The target is a bacterial protein annotated as part of a plasmid stabilization system. Its sequence is: MHNIFYTPQAQKDLADIRDFIEKNDPEIAIKVIETIFFYINNLSLFPHIGKQSNSQLWCREIIEPTFRYRIIYEYDGTHVRVVAIFKYKNM

The site is mostly helical surface, rich in aromatic side chains, together with the nearby start of the chain. The binder is a nanobody, which begins as: QVQLQESGGGLVQTGGSLRLSCKASGRGFSKLNSAWSRQAPGKQREFVASISPSGGLTYYSGSVKGRFTVSRDNAKETVYLQMNDLKPEDSAVYYCAADRPIKLDFSEITTDYWGRGTQVTVSS

Co-folded model of the target and the binder:
Amino acid sequence: MHNIFYTPQAQKDLADIRDFIEKNDPEIAIKVIETIFFYINNLSLFPHIGKQSNSQLWCREIIEPTFRYRIIYEYDGTHVRVVAIFKYKNM
Amino acid sequence: QVQLQESGGGLVQTGGSLRLSCKASGRGFSKLNSAWSRQAPGKQREFVASISPSGGLTYYSGSVKGRFTVSRDNAKETVYLQMNDLKPEDSAVYYCAADRPIKLDFSEITTDYWGRGTQVTVSS
């Protein structure tokens, strides 16, 4: 099991995502955040499931496919650090 | 505190099916994420599948996607792994795990629970 930490940027990204969606639909904002966290939680057990990130060379990424977010993280053998979360375009 | 017990393992022929169960004792299992992993002799433990507390979200490793289905029955405090079209490379000890969902308040409390495992052997 691995503890998961968030950089200040990742915390801001999550808050910005929630705040943006919440203006129009608070229930959807909750659903989006819970969905992102479900995929992040898998890293606690299996930090190697992400592949090398195209956007950040020393990081790995996983894809949240429902709302289409990229989740960028680092793994140093002991801790998982989520670095950034952002919506991605197909392709 | 939650304790997990796997069952349903055994010997099965290639192409066969097995259903694993992970039964929880203690309070609050229905509020936890749950996952299956497996470990074959001489190999590292690998992710198999995971499921959200409500059962509405699932995630599968590429090696089992399309053949395995994770589900849960929260009234019975049980998570299942239906394994179809089994192959010799699926032979392993299968472990059940559970973990608290992360919340937006960024509390770093992460708790995990592991079962003792159940052996699955797929013969040629």

Numbering runs sequentially along each chain, with no antibody scheme. All structures and outcomes here are computed, not measured. Each step mutates the parent, the best design so far.

Q: Binder T110, in CDR3, rests against the target's M1. What does T110→L do?

A: Predicted binding is essentially unchanged, so the parent stays. Leucine also reaches the target's N3, with no evident benefit.

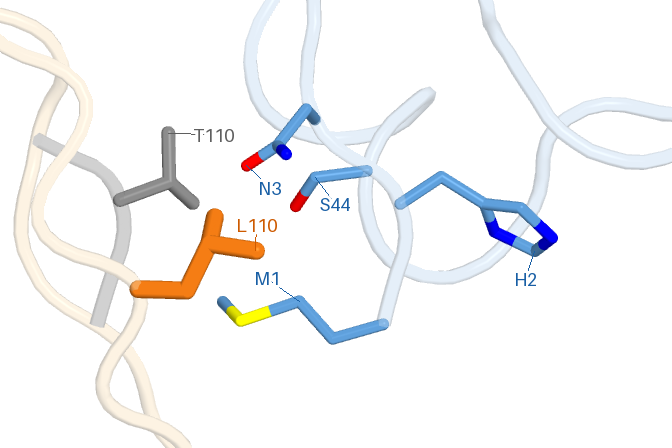
T110→L near target M1, H2, N3 and S44, with the old side chain gray, the new one orange and target residues blue. Here and below, any dashes link polar atoms that lie close in one sampled model; only those that persist from model to model count as bonds in the text.

Q: In CDR2, Y59 lies against target F38, Y39 and I49. What if Y59→K is combined with T110→S, beside target M1?

A: The pair is predicted to diminish binding sharply and is discarded. The complex cannot be modelled reliably. Trading a ring for a charge on a hydrophobic patch may be costly, though the serine could contribute.

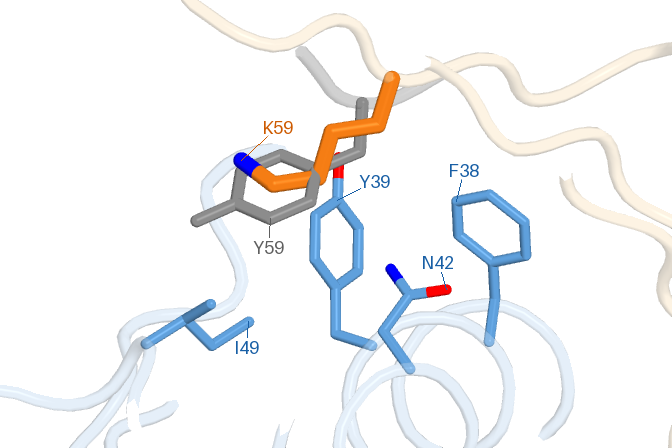
Y59→K with target F38, Y39, N42 and I49.

Q: How about Y59→W, at that same patch?

A: Predicted binding improves, and this becomes the parent. Tryptophan gives up target F38, keeps Y39 and I49, and adds N42 and I62. Its broader ring probably covers this largely nonpolar surface more fully.

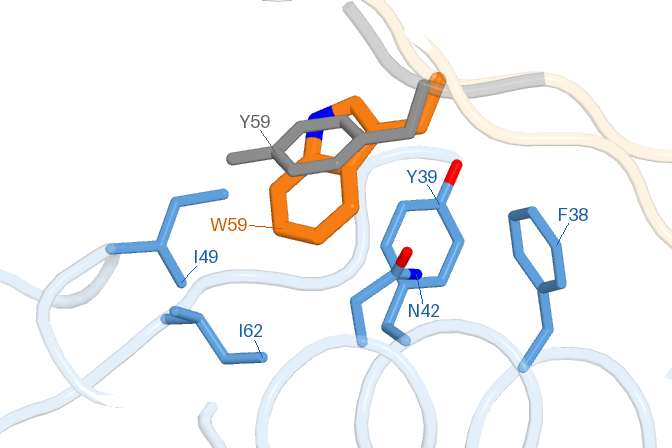
Y59→W with target F38, Y39, N42, I49 and I62.

Q: Binder S50 in CDR2 hydrogen-bonds to target N42, while P101 in CDR3 grazes target N41. What follows from S50→A with P101→F?

A: The variant is far inferior by the score and is dropped. Its placement is uncertain. Alanine lacks the bonding hydroxyl, and losing proline may loosen CDR3; either could matter.

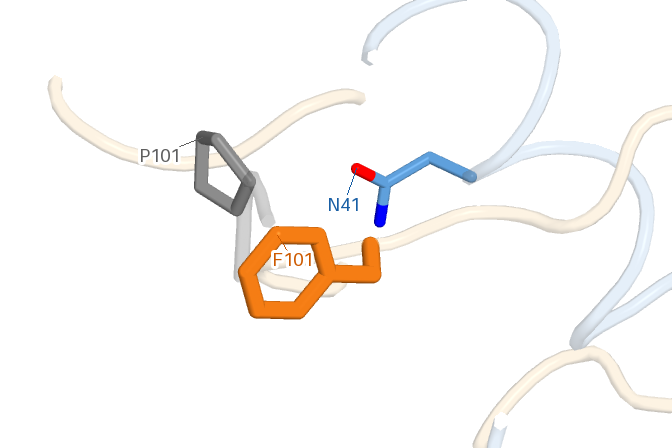
P101→F near target N41, laid onto the parent's pose.

Q: Next to S50, binder I51 only brushes target F38. What about S50→P with I51→L?

A: This is expected to be a much weaker binder, and the parent stands. No trustworthy complex emerges. Proline cannot make serine's bond to target N42 and may distort the strand, but its effect is not separated from leucine's.

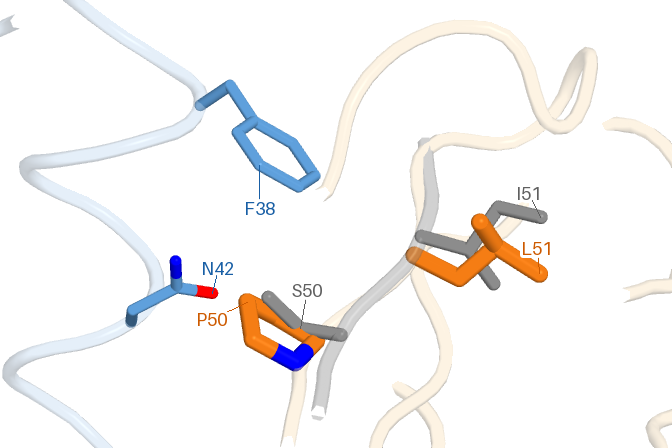
S50→P and I51→L with target F38 and N42.

Q: E108, in CDR3, makes only glancing contact with target N3. How does E108→D fare alongside I51→Y, near target F38?

A: Predicted binding falls steeply, and neither is kept. There is no dependable structure, and the faint original contacts do not explain the loss.

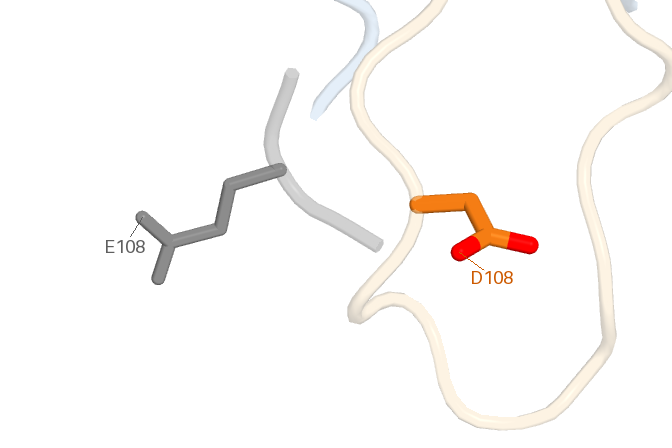
E108→D laid onto the parent's pose, with no target residue close enough to draw.

Q: L57, in CDR2, sits against target T35 and F38. What happens with L57→R plus P101→R, at the edge of target N41?

A: The pair is predicted to diminish binding greatly and is set aside. The binder finds no convincing position. Long, charged side chains may fit poorly here, although we cannot tell which is responsible.

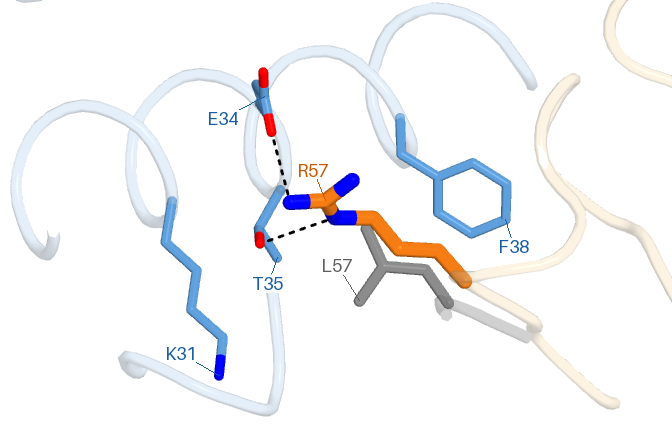
L57→R with target K31, E34, T35 and F38.

Q: N33, in CDR1, contacts target F38. What does N33→D bring?

A: Predicted binding is reduced, so asparagine stays. Aspartate keeps F38 and hydrogen-bonds to target N41, but binder I102 loses its backbone bond to that residue. The exchange, or a charge beside an aromatic ring, may outweigh the contacts that binder L104 and F106 gain.

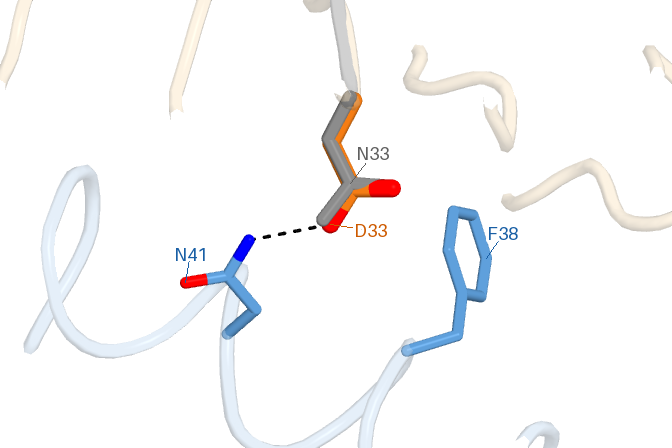
N33→D with target F38 and N41.

Q: D112, in CDR3, touches target M1 and L45 and hydrogen-bonds to the M1 backbone. What about D112→E?

A: The two are level by the score, and the parent stays. Glutamate makes the same contacts, so its extra length apparently adds nothing.

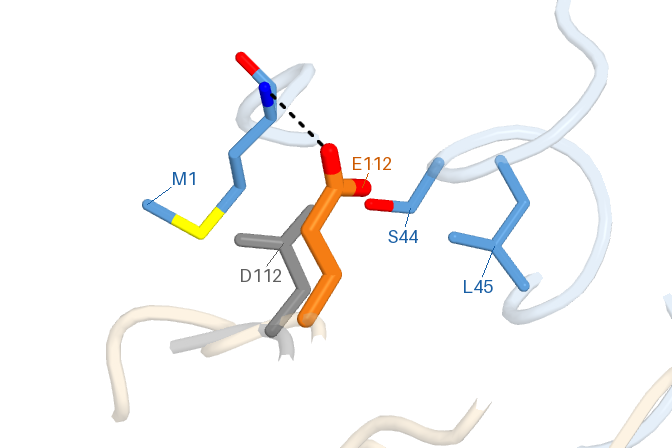
D112→E with target M1, S44 and L45.

Q: Back at the binder residues facing target T35, F38 and N41, how do L57→T and P101→S fare together?

A: The result is expected to be a weaker binder and is not kept. Threonine holds F38 but loses T35, while serine still just skims N41. Binder R100 loses its backbone bond to N41 and I102 leaves target I40, though contacts appear elsewhere. Less nonpolar bulk at 57 or a looser CDR3 could be the cause.

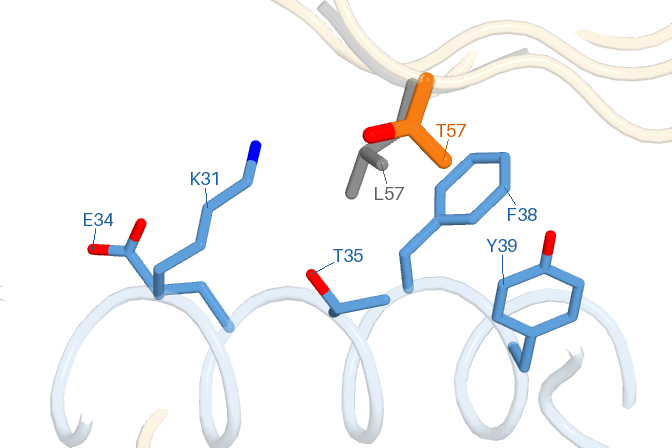
L57→T with target K31, E34, T35, F38 and Y39.

Q: Binder E108 hardly meets target N3. What does E108→L do?

A: Predicted binding holds about steady, leaving the parent in place. Leucine finds target F5, but this seemingly peripheral contact brings no clear gain.

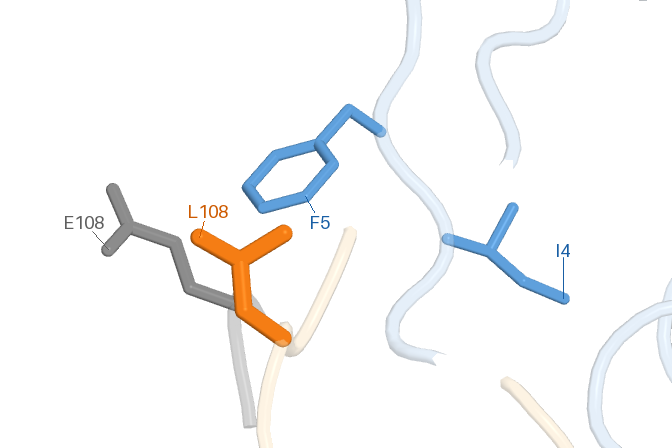
E108→L with target I4 and F5.

Q: What about I51→Y alone, where the binder's isoleucine brushes target F38?

A: It is far inferior by the score and is rejected. Again the complex is unresolved, so tyrosine could account for the earlier loss without E108→D. Position 51 usually points into a nanobody's core, where a large ring might disturb CDR2.

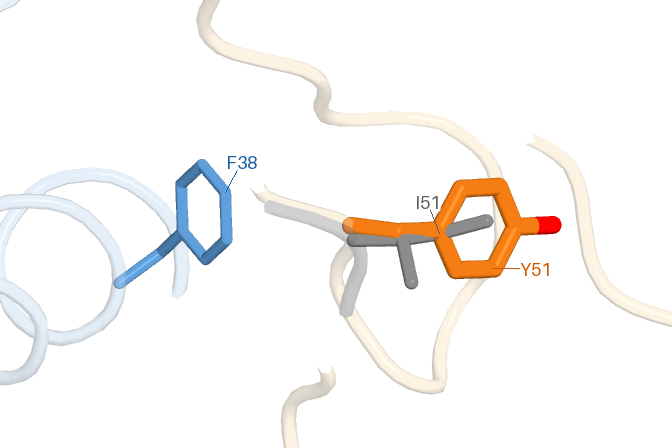
I51→Y with target F38.

Q: L104, in CDR3, leans on target R18 and F37. What comes of L104→F?

A: It is predicted to boost binding and joins the parent. Phenylalanine keeps both contacts and adds target L14, A15 and I33, probably filling the space between the helices better. Binder N33 also gains a hydrogen bond to target N41.

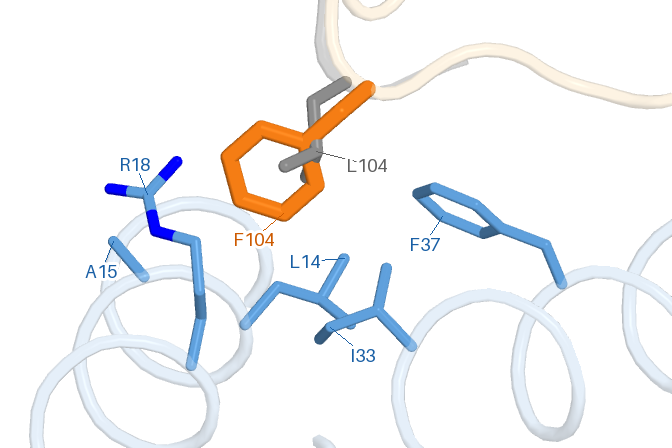
L104→F with target L14, A15, R18, I33 and F37.

Q: A35, in CDR1, touches target F46, and F106, in CDR3, meets target Y6, Q11 and L14. What do A35→G and F106→M do?

A: Predicted binding drops heavily, and both are discarded. No reliable arrangement is found. Losing a methyl group, losing a rigid ring, or both may undo the nonpolar fit.

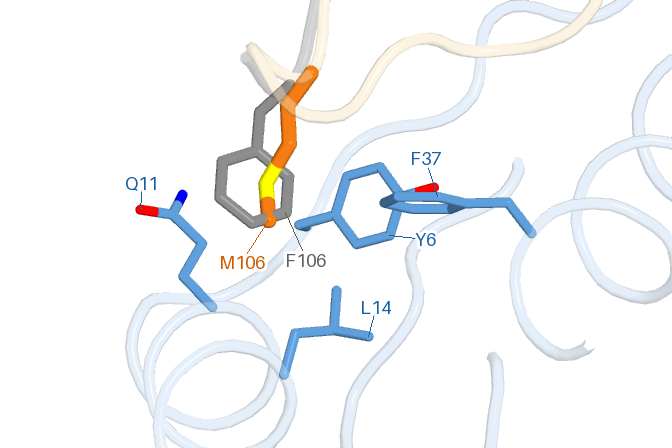
F106→M with target Y6, Q11, L14 and F37.

Q: Binder L57 still contacts target T35 and F38, and T110 contacts target M1. What about L57→I with T110→L?

A: The pair is superior by the score and is carried forward. Isoleucine keeps the same partners, while leucine adds target I4. T110→L alone was neutral, which hints at a better fit from isoleucine, but the parent has since changed, so the credit is uncertain.

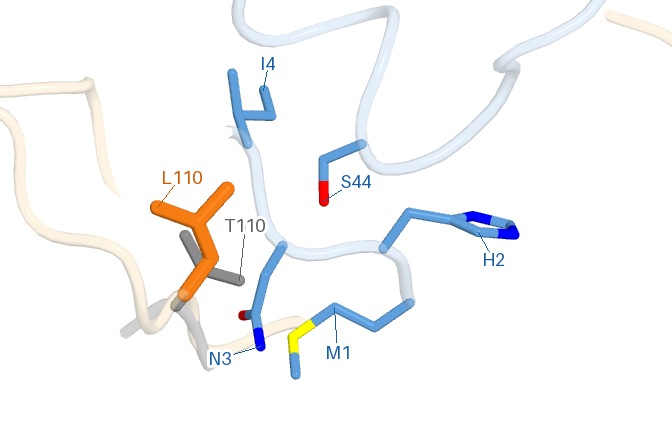
T110→L with target M1, H2, N3, I4 and S44.

Q: S52, in CDR2, lies against target F38, and D112 against target M1 and L45. What follows from S52→G with D112→G?

A: Predicted binding is reduced, and the parent stands. The glycines scarcely reach F38 and M1, and position 112 loses L45. Binder D99 picks up M1, apparently too little to offset thinner contact or added flexibility.

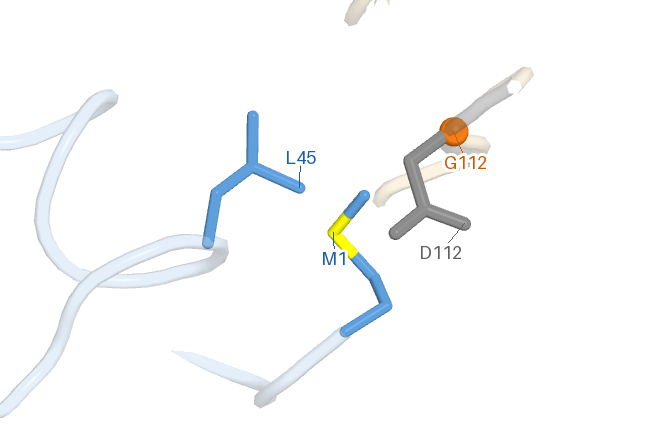
D112→G with target M1 and L45.

Q: Binder W59 covers target Y39, N42, I49 and I62, while D99 in CDR3 lightly touches target N41, S44 and L45. How do W59→Y and D99→K fare?

A: This is expected to be a far weaker binder and is dropped. Tyrosine contacts only F38 and Y39, and lysine settles against N41 and S44. Binder N33 and I102 lose their hydrogen bonds to N41, and L110 loses target I4. Tyrosine was already inferior to tryptophan, and lysine may add to the cost by crowding N41.

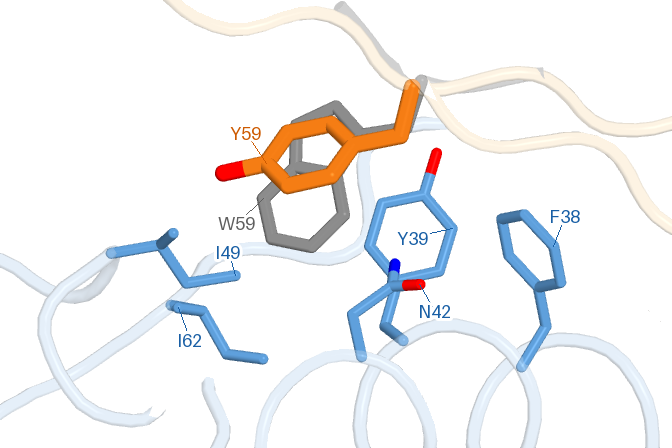
W59→Y with target F38, Y39, N42, I49 and I62.

Q: I102, in CDR3, touches target F37, I40 and N41, with a backbone hydrogen bond to N41. What if I102→L comes with D112→A, beside target M1 and L45?

A: Predicted binding is improved, giving a new parent. Leucine preserves isoleucine's contacts, alanine keeps only M1, and binder L110 loses target I4. These contacts do not explain the gain, and neither mutation is tested alone.

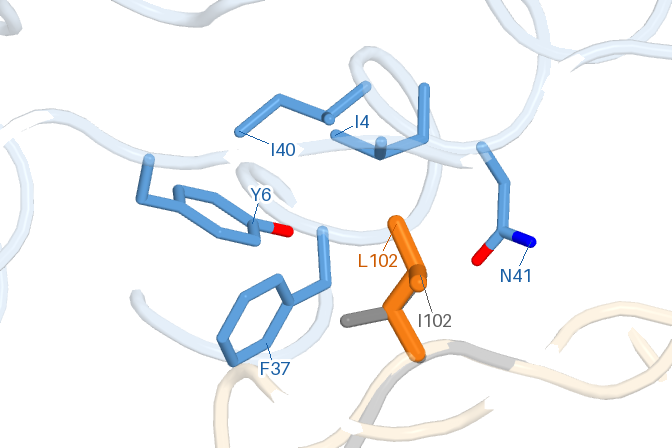
I102→L with target I4, Y6, F37, I40 and N41.

Q: Binder S52 rests on target F38. What does S52→N do?

A: Predicted binding is about the same, so serine stays. Asparagine meets the same ring and finds no new partner.

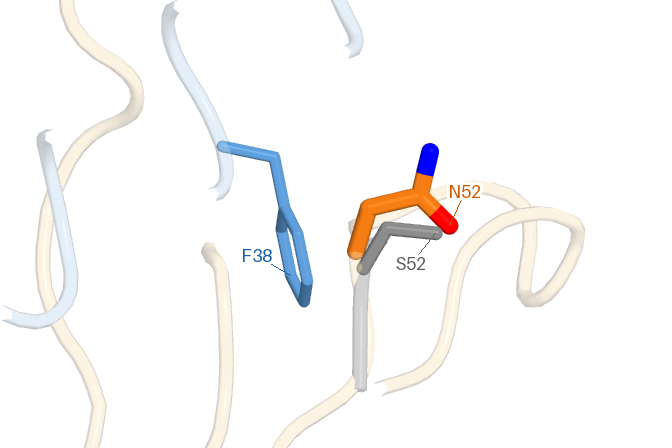
S52→N with target F38.

The best design carries L57→I, Y59→W, I102→L, L104→F, T110→L and D112→A. It is far superior to the start by the score, with a confidently modelled interface. Its sequence is: QVQLQESGGGLVQTGGSLRLSCKASGRGFSKLNSAWSRQAPGKQREFVASISPSGGITWYSGSVKGRFTVSRDNAKETVYLQMNDLKPEDSAVYYCAADRPLKFDFSEILTAYWGRGTQVTVSS

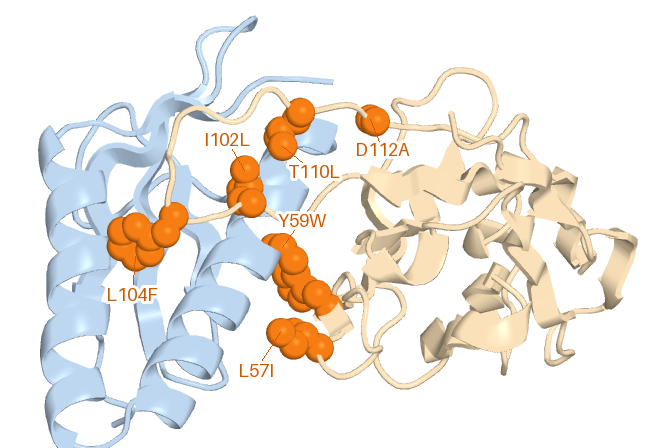
The final complex, with the target pale blue, the binder pale orange and the side chains that differ from the start as orange spheres.

So what does this target want? The predictions favor large aromatic side chains at two binder positions, each supported by a single mutation: tryptophan at 59, over target Y39, N42, I49 and I62, and phenylalanine at 104, among target L14, A15, R18, I33 and F37. They also favor branched nonpolar residues at 57 and 102, though that evidence comes from pairs. Binder F106 meets target Y6, Q11, L14 and F37, while A35 and framework residues S37, F47 and W114 surround target F46.

The favored design also holds the target's polar residues: N41 through binder N33 and the backbone at 100 and 102, N42 through S50, and S44 through D99. Binder positions 108, 110 and 112 appear more forgiving, and 52 accepts serine or asparagine.

The predictions argue against tyrosine at binder position 51 and aspartate at 33. With less certainty, since these came in pairs, they discourage replacing S50, P101 or F106, adding positive charge at 57, 59 or 99, and cutting contacting side chains back to glycine.